# Fitting an antibody Fv to a cold shock protein

The site on this cold shock protein posed a mixed chemical problem: exposed aromatic rings lay beside charged side chains and glycine-containing turns. A binder had to cover the greasy surface without stranding polar groups away from water.

Target sequence: MHQGTVKWFDNEKGYGFIESADGEDVFVHFTGIQEEGFRSLDEGQVVEFDLVDGIRGPQAANVIKK

Starting Fv: VH: QVQLQESGPGLVKPSETLSLTCTVSGGSISNRSYSWGWIRQPPGKGLEWIGSIRYTGIAFYNPSLKSRVTISVDTSKNQFSLKMNSMTAADTAVYYCAREKGFDVSPSEPGYDSPFDYWGQGTLVTVSS VL: QSALTQPPSVSGAPGQRVAISCTGSSADVEADNFVHWYQQLPRTAPKLLIYGNSKRPSGVPDRFSGSQSGTSASLVITGLQPEDEADYFCQSDDIISNQIVFGTGTKVTVL

Structure prediction before any mutation:
Amino acid sequence: MHQGTVKWFDNEKGYGFIESADGEDVFVHFTGIQEEGFRSLDEGQVVEFDLVDGIRGPQAANVIKK
Amino acid sequence: QVQLQESGPGLVKPSETLSLTCTVSGGSISNRSYSWGWIRQPPGKGLEWIGSIRYTGIAFYNPSLKSRVTISVDTSKNQFSLKMNSMTAADTAVYYCAREKGFDVSPSEPGYDSPFDYWGQGTLVTVSS
Amino acid sequence: QSALTQPPSVSGAPGQRVAISCTGSSADVEADNFVHWYQQLPRTAPKLLIYGNSKRPSGVPDRFSGSQSGTSASLVITGLQPEDEADYFCQSDDIISNQIVFGTGTKVTVL
Repeated sequence: MHQGTVKWFDNEKGYGFIESADGEDVFVHFTGIQEEGFRSLDEGQVVEFDLVDGIRGPQAANVIKK
Repeated sequence: QVQLQESGPGLVKPSETLSLTCTVSGGSISNRSYSWGWIRQPPGKGLEWIGSIRYTGIAFYNPSLKSRVTISVDTSKNQFSLKMNSMTAADTAVYYCAREKGFDVSPSEPGYDSPFDYWGQGTLVTVSS
Repeated sequence: QSALTQPPSVSGAPGQRVAISCTGSSADVEADNFVHWYQQLPRTAPKLLIYGNSKRPSGVPDRFSGSQSGTSASLVITGLQPEDEADYFCQSDDIISNQIVFGTGTKVTVL
């Protein structure tokens, strides 16, 4: 489980990036957000997440707003 | 400019293992911004993704081929490779290597809509007795 | 593995408009997959034509355009030219399952 802060998230495109606590940018897709209803994140939101490997680089899964 | 070149045998006997190597020039395979893929095309037919690998050695495979495919990377030689076991006539195809851009975290155009932007010329592999 | 469905062929006279569809299964409805398009001239490697549904790489004429709606994407060629005679393939990326799927291919014939 990793912690980070939402750098930006585009609600229309359904994706964005989280800056992890170690300073690395991590991709997040709306399907990786643990939330009922419309899945979105706000710039500056503190989150916890699992880091998983993907074809295009590291990606956040099981993202929980804090 | 990045260039990719496939190399390996053009003829493989049934049941044997295909081994191909893609040599990358004009760029580094260790660049964390990219993934490296193998795609094949049987004569007169469409494109089939075989798998992709990142410089870390983590690979992703087409589920229909996964049981007999291994993709590897050798960063010291700036190469990545394909092994495909148990070749049959249905595996006769042109085999391409290609580069796919990873997540773009730069401020100008961040995103994940990254295609295969550079392709090798392709190499025909025929499976025949 | 499912391929994306494309018409096997389309044709048009020089100067006309042709459109190529690329359709996923209903299982792709929830995916925010991007669609890319490749042009393959005879006996050559595929070349990137459109990416991210509608973006055109440098050097690709603006008579090529792409769009996406639901589980379907479309490549449109306006002002059809003889050199546009080629095979065209779509590609979808599934970021969730880490899979890449190509379309069945469409041959464009210029009459």

All structures and binding outcomes here were computed predictions, and none was measured experimentally. The prefixes H: and L: mark the binder's heavy and light chains, and unprefixed positions belong to the target. Numbering runs sequentially along each chain. Each mutant was built on the incumbent, the best design so far.

## Mutant 1

The edits were L:Phe34 to Tyr and L:Asp93 to Asn. The phenylalanine had rested on Tyr15, and the aspartate had formed a salt bridge with Arg56. When both were introduced, predicted binding was greatly weakened, and the starting design stayed. The mutant could not be placed reliably, so the loss of the charge pair was only a possible explanation.

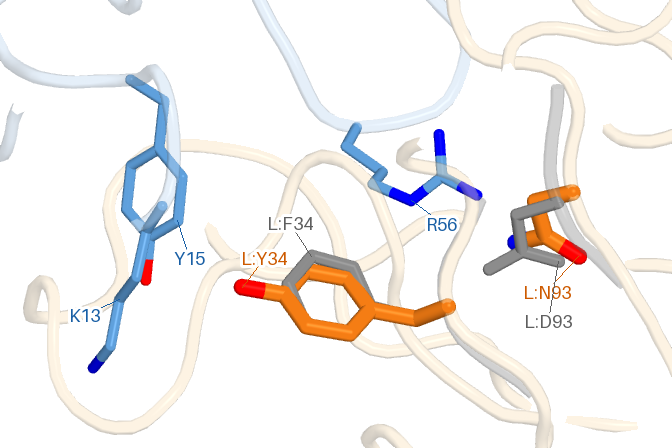
L:Phe34 to Tyr and L:Asp93 to Asn, overlaid on the earlier pose, with old side chains gray, new ones orange, and target Lys13, Tyr15 and Arg56 blue. Throughout, dashed lines are the polar contacts of just the one model drawn; only those that persist from model to model count as bonds in the text.

## Mutant 2

H:Phe103 to Tyr came with H:Pro107 to Lys. The phenylalanine had contacted Phe17, Phe27, Arg56, Gly57 and Gln59, while the proline had no consistent partner. With these edits, binding was expected to stay about level with the incumbent, which was retained. The tyrosine preserved the packing and hydrogen-bonded to Gln59, and the lysine grazed Lys7, apparently for little net benefit.

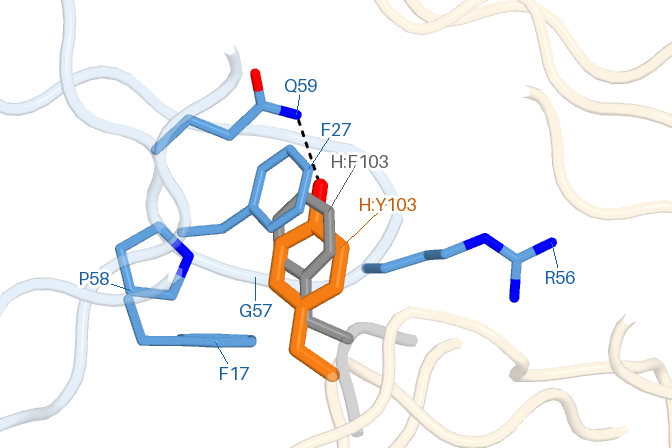
H:Phe103 to Tyr among Phe17, Phe27, Arg56 and Gln59.

## Mutant 3

H:Phe103 to Tyr, over Phe17 and Phe27, was paired with H:Glu100 to Leu, which replaced a salt-bridge partner of Arg56. For this pair, predicted binding was higher, and both edits were carried forward. The leucine lay against Arg56, the tyrosine again bonded to Gln59, and H:Arg54 reached the Arg56 backbone. Nonpolar cover may have suited an arginine already paired with L:Asp93, although the leucine was never tested alone.

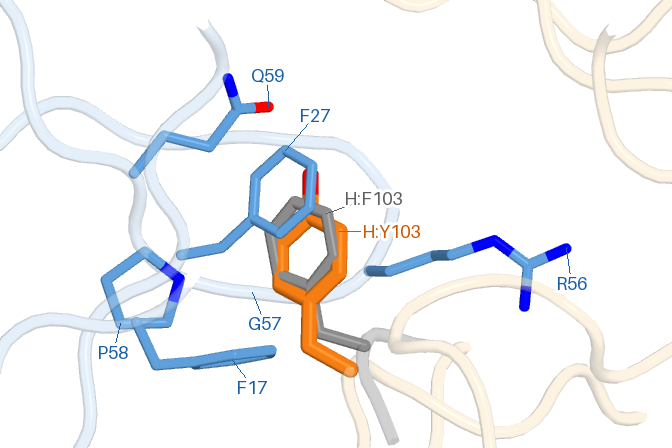
H:Phe103 to Tyr beside Phe17, Phe27 and Arg56 through Gln59.

## Mutant 4

H:Tyr112 to Leu accompanied L:Asn98 to Gln. The tyrosine had touched Tyr15 and Phe27, and the asparagine had bonded to the Ile55 backbone. The resulting Fv was modelled as a looser binder and was set aside. Both replacements kept those contacts, but H:Arg54 moved from Arg56 and Gly57 to Asp53. Either that shift or the missing aromatic ring could have contributed.

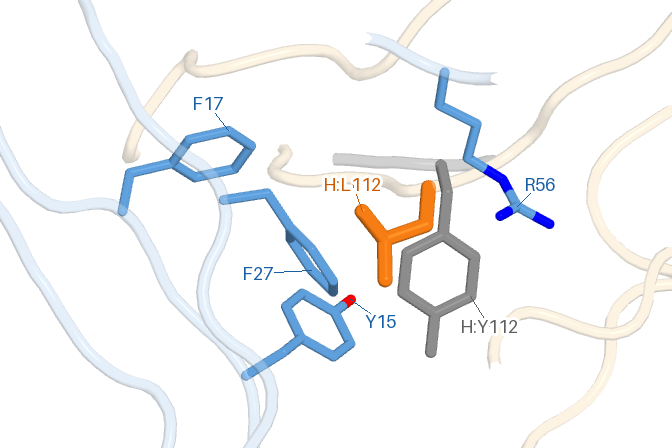
H:Tyr112 to Leu near Tyr15, Phe17, Phe27 and Arg56.

## Mutant 5

The edits were H:Ser35 to Met and H:Val105 to Ser. H:Ser35 had bonded to the Ile55 backbone, and the valine had leaned on Lys7, Phe17 and Asp25. For this mutant, computed affinity rose, and it became the incumbent. The methionine traded the hydrogen bond for packing against Ile55 and Arg56, while the new serine bonded to Asp25. Each side chain plausibly matched its surroundings better, but their effects were not separated.

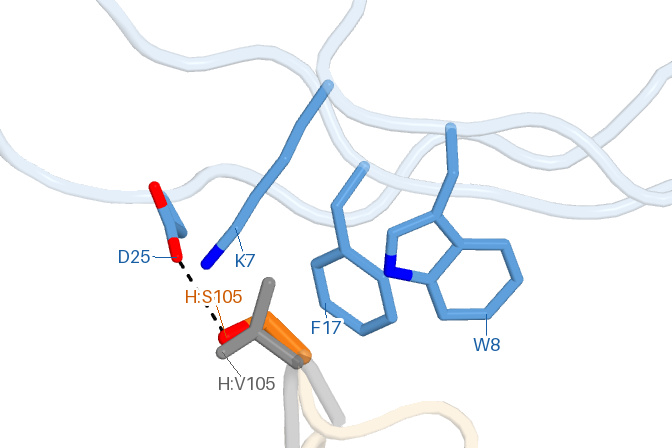
H:Val105 to Ser with Lys7, Trp8, Phe17 and Asp25.

## Mutant 6

H:Pro107 to Lys was combined with L:Asp32 to Ser. By now the proline lay against Trp8, and the aspartate only brushed Lys13. When these edits entered the incumbent, predicted binding improved, and both were kept. The lysine maintained the Trp8 contact, and the serine hydrogen-bonded to His29. That bond may have helped, though a contribution from the lysine could not be excluded.

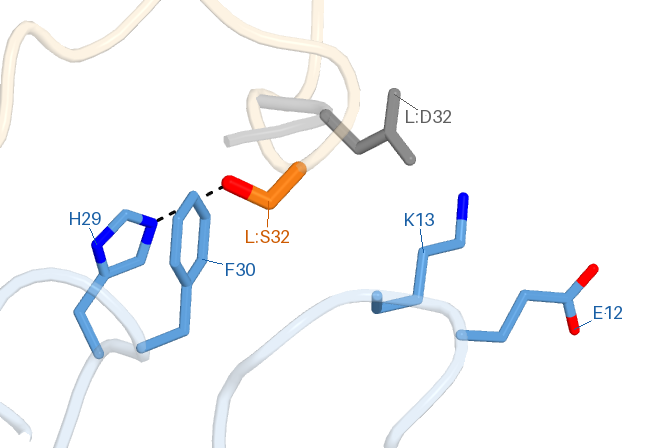
L:Asp32 to Ser near Glu12, Lys13, His29 and Phe30.

## Mutant 7

H:Tyr112 to Leu was tried with L:Gln99 to Tyr. H:Tyr112 had contacted Tyr15, Phe27 and Arg56, and the glutamine had skimmed Ile55. Once both were changed, binding was expected to decrease, so the incumbent stood. The leucine kept Tyr15 and Phe27 but lost Arg56, and L:Tyr99 found no stable partner. Together with mutant 4, this suggested a preference for a ring at H:112, without isolating it.

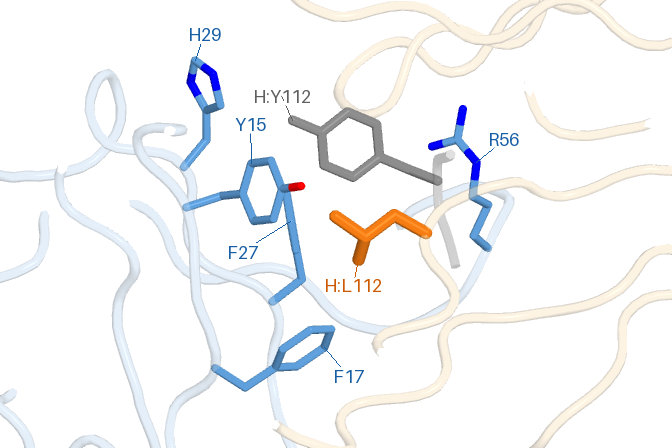
H:Tyr112 to Leu beside Tyr15, Phe27, His29 and Arg56.

## Mutant 8

This mutant carried H:Gly102 to Ser, H:Asp104 to Gly and L:Ser32 to Arg. The old residues had, respectively, grazed Arg56, grazed Phe17 and bonded to His29. For this combination, modelled binding was higher, and all three edits were adopted. The arginine spread across Lys13, Phe30 and Phe38, H:Tyr112 gained a bond to His29, and the edited heavy-chain positions remained marginal. Wider coverage was a plausible cause, as was altered loop flexibility.

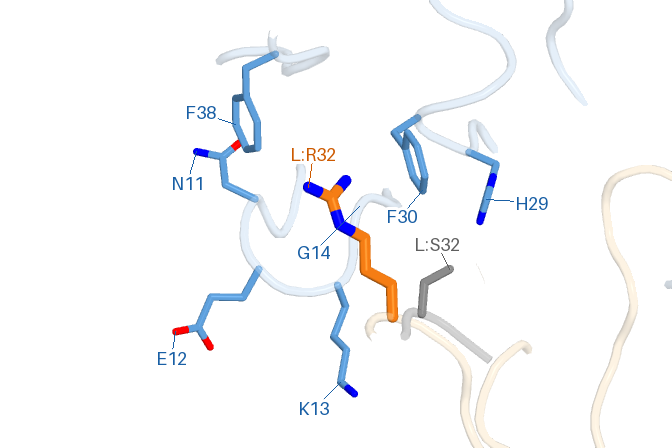
L:Ser32 to Arg among Lys13, His29, Phe30 and Phe38.

## Mutant 9

The edits were H:Arg54 to Glu, H:Ser105 to Gly and H:Tyr112 to Gln. The arginine had touched Gly57, the serine had bonded to Lys7, Trp8 and Asp25, and the tyrosine had covered Tyr15, Phe27 and His29. For this mutant, predicted affinity fell sharply, and it was dropped. The glutamate and glycine made only glancing contacts, and the glutamine made no lasting one. H:Tyr103 also left Phe17, suggesting a broad loosening over the aromatic face.

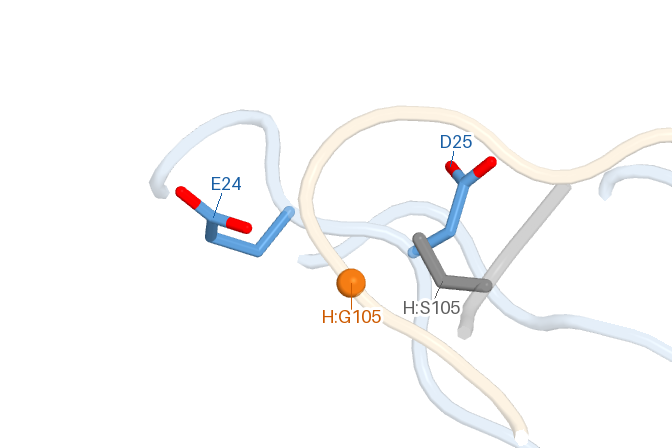
H:Ser105 to Gly near Glu24 and Asp25, with the old binder overlaid on the new pose.

## Mutant 10

H:Leu100 to Val, H:Ser114 to Gly and L:Ile100 to Val were made together. The leucine had covered Arg56, the serine's backbone had bonded to it, and the isoleucine had met Ile55. When these were introduced, computed binding weakened greatly, and none was kept. H:Val100 lost steady contact, while H:Gly114 and L:Val100 scarcely reached their partners. The smaller residues probably left this target loop poorly enclosed.

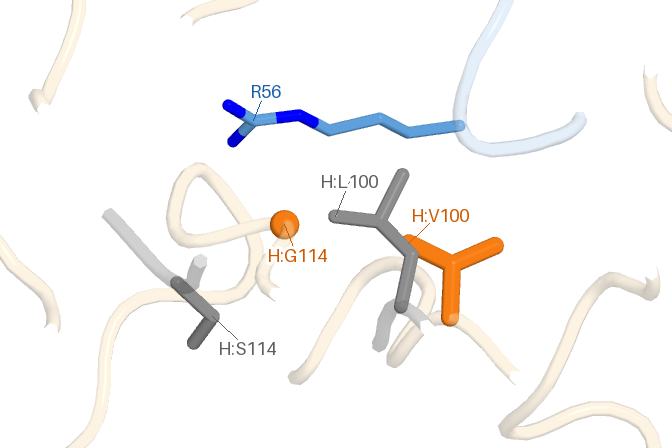
H:Ser114 to Gly and H:Leu100 to Val around Arg56.

## Mutant 11

H:Ser102 to Gln came with H:Gly111 to Glu. The serine had brushed Arg56, to which the glycine's backbone had bonded. With both edits, binding was expected to decrease steeply, leaving the incumbent in place. The glutamine met Gly57 and the glutamate grazed Lys13 and Tyr15, but Arg56 lost its bonds to the backbone at H:101, H:103 and H:111. The added bulk may have distorted the heavy chain's third binding loop, CDR-H3.

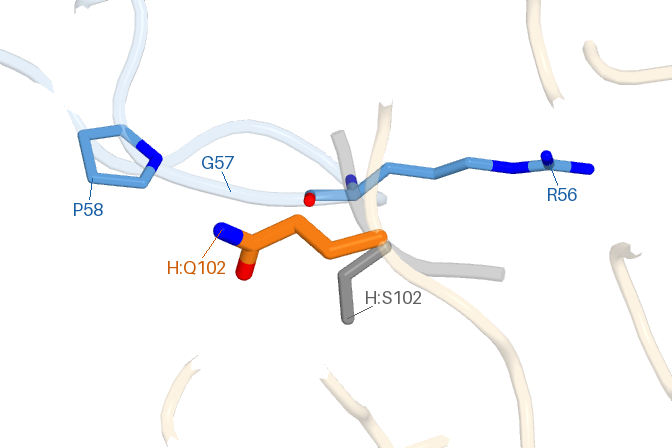
H:Ser102 to Gln beside Arg56, Gly57 and Pro58.

## Mutant 12

H:Gly104 to Arg and H:Gly111 to Ala replaced glycines that had skimmed Phe17 and bonded to Arg56, respectively. For this pair, predicted binding was lower, and neither edit was retained. The arginine still only skimmed Phe17, the alanine lost the backbone bond, and H:Pro110 left Trp8, although H:Arg32 gained a salt bridge with Glu24. Even a methyl group at H:111 may have disfavored the bonding conformation.

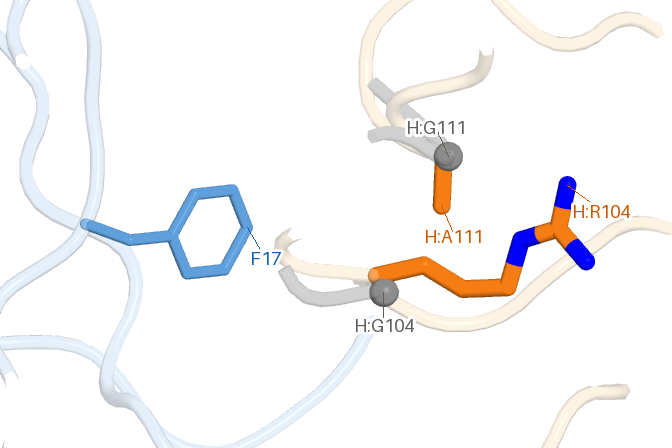
H:Gly111 to Ala and H:Gly104 to Arg, shown with Phe17.

## Mutant 13

The edits were H:Tyr103 to Leu and H:Ser106 to Ala. The tyrosine had spanned Phe17, Phe27, Arg56 and Gly57, while the serine had lightly touched Trp8. The result was modelled as a much looser binder and was discarded. The leucine lost Phe17 and Gly57. The alanine reached Phe17 and Asp25, but neighboring H:Ser105 let go of Lys7, Trp8 and Phe17, perhaps because the loop rearranged without the ring.

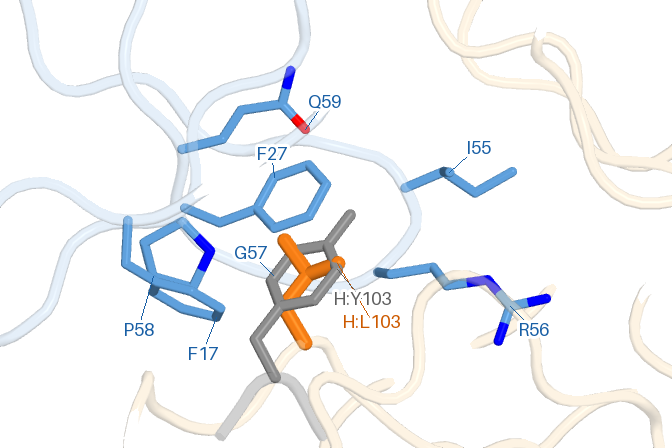
H:Tyr103 to Leu among Phe17, Phe27, Arg56 and Gly57.

## Mutant 14

H:Tyr103 to Arg was joined by H:Gly104 to Asp. The ring had bridged Phe17, Phe27, Arg56 and Gly57, and the glycine had just reached Phe17. For this mutant, computed affinity fell far below that of the incumbent, which remained. The arginine kept Phe27 and Arg56 but lost Phe17 and Gly57, the aspartate stayed peripheral, and H:Gly111 released Arg56. A flexible cation beside Arg56 was probably a poor substitute for an aromatic ring.

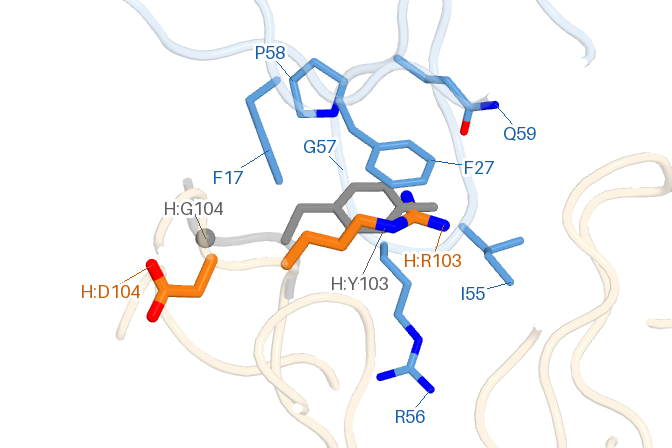
H:Tyr103 to Arg and H:Gly104 to Asp near Phe17, Phe27 and Arg56.

## Mutant 15

This mutant combined H:Gly111 to Asp, L:Asn98 to Phe and L:Ile100 to Met. The glycine had bonded to Arg56, the asparagine had bonded to the Ile55 backbone, and the isoleucine had pressed against Ile55. When all were introduced, predicted binding was severely weakened, and the edits were dropped. No dependable arrangement emerged, so contacts could not explain the result. Crowding around Ile55 and Arg56 was one possibility.

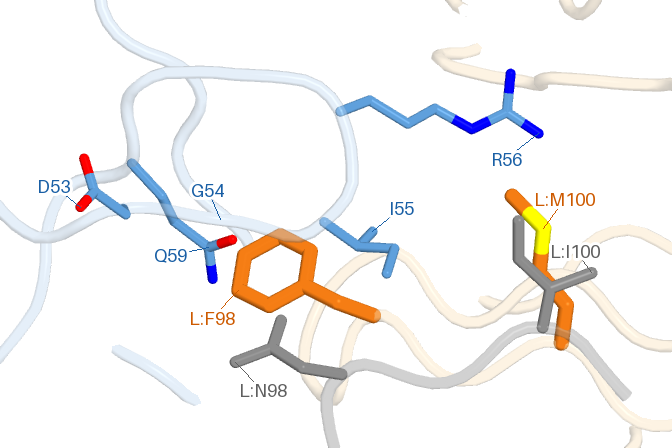
L:Asn98 to Phe and L:Ile100 to Met, overlaid on the earlier pose near Gly54, Ile55 and Arg56.

## Mutant 16

H:Phe60 to Tyr accompanied H:Ser114 to Gly. The phenylalanine had lain along Asp53, Gly54 and Ile55, and the serine's backbone had bonded to Arg56. Once both were changed, binding was expected to decrease greatly, and the incumbent held. The tyrosine lost Asp53. The new glycine kept its bond, but H:Tyr103 and H:Gly111 lost theirs to Arg56. A more flexible loop would fit both this result and mutant 10, though the added hydroxyl could also have mattered.

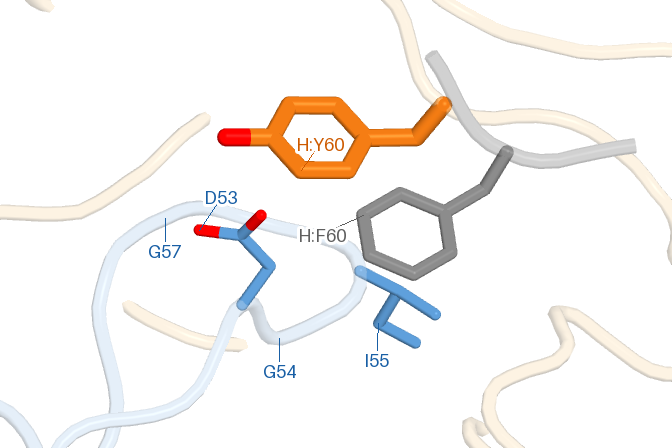
H:Phe60 to Tyr beside Asp53, Gly54, Ile55 and Gly57.

## The resulting design and the target's preferences

Mutant 8 was the best design overall, with a confidently modelled interface and far better predicted binding than the start. Its net edits were H:Ser35 to Met, H:Glu100 to Leu, H:Gly102 to Ser, H:Phe103 to Tyr, H:Asp104 to Gly, H:Val105 to Ser, H:Pro107 to Lys and L:Asp32 to Arg.

Final Fv: VH: QVQLQESGPGLVKPSETLSLTCTVSGGSISNRSYMWGWIRQPPGKGLEWIGSIRYTGIAFYNPSLKSRVTISVDTSKNQFSLKMNSMTAADTAVYYCARLKSYGSSKSEPGYDSPFDYWGQGTLVTVSS VL: QSALTQPPSVSGAPGQRVAISCTGSSADVEARNFVHWYQQLPRTAPKLLIYGNSKRPSGVPDRFSGSQSGTSASLVITGLQPEDEADYFCQSDDIISNQIVFGTGTKVTVL

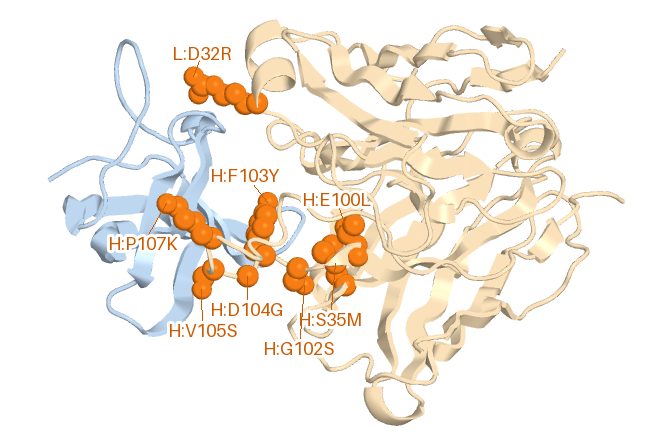
The whole final complex, with the target pale blue, the binder pale orange, and side chains that differ from the start as orange spheres.

Because edits always came in groups, preferences at single positions remained inferences. The predictions favored close enclosure of Ile55 and Arg56. Nonpolar cover came from H:Met35, H:Trp49, H:Phe60, H:Leu100 and L:Ile100. L:Asp93 supplied the countercharge, while L:Asn98 and the CDR-H3 backbone supplied hydrogen bonds.

Over Tyr15, Phe17 and Phe27, the predictions favored aromatic rings at H:103 and H:112. At the edges, they favored a small hydroxyl side chain at H:105 beside Lys7 and Asp25, and a long arginine at L:32 reaching Phe30 and Phe38. They disfavored designs that removed those rings, shortened the aliphatic cover, neutralized L:Asp93, enlarged L:Asn98, put glycine at H:114 or gave H:Gly111 a side chain.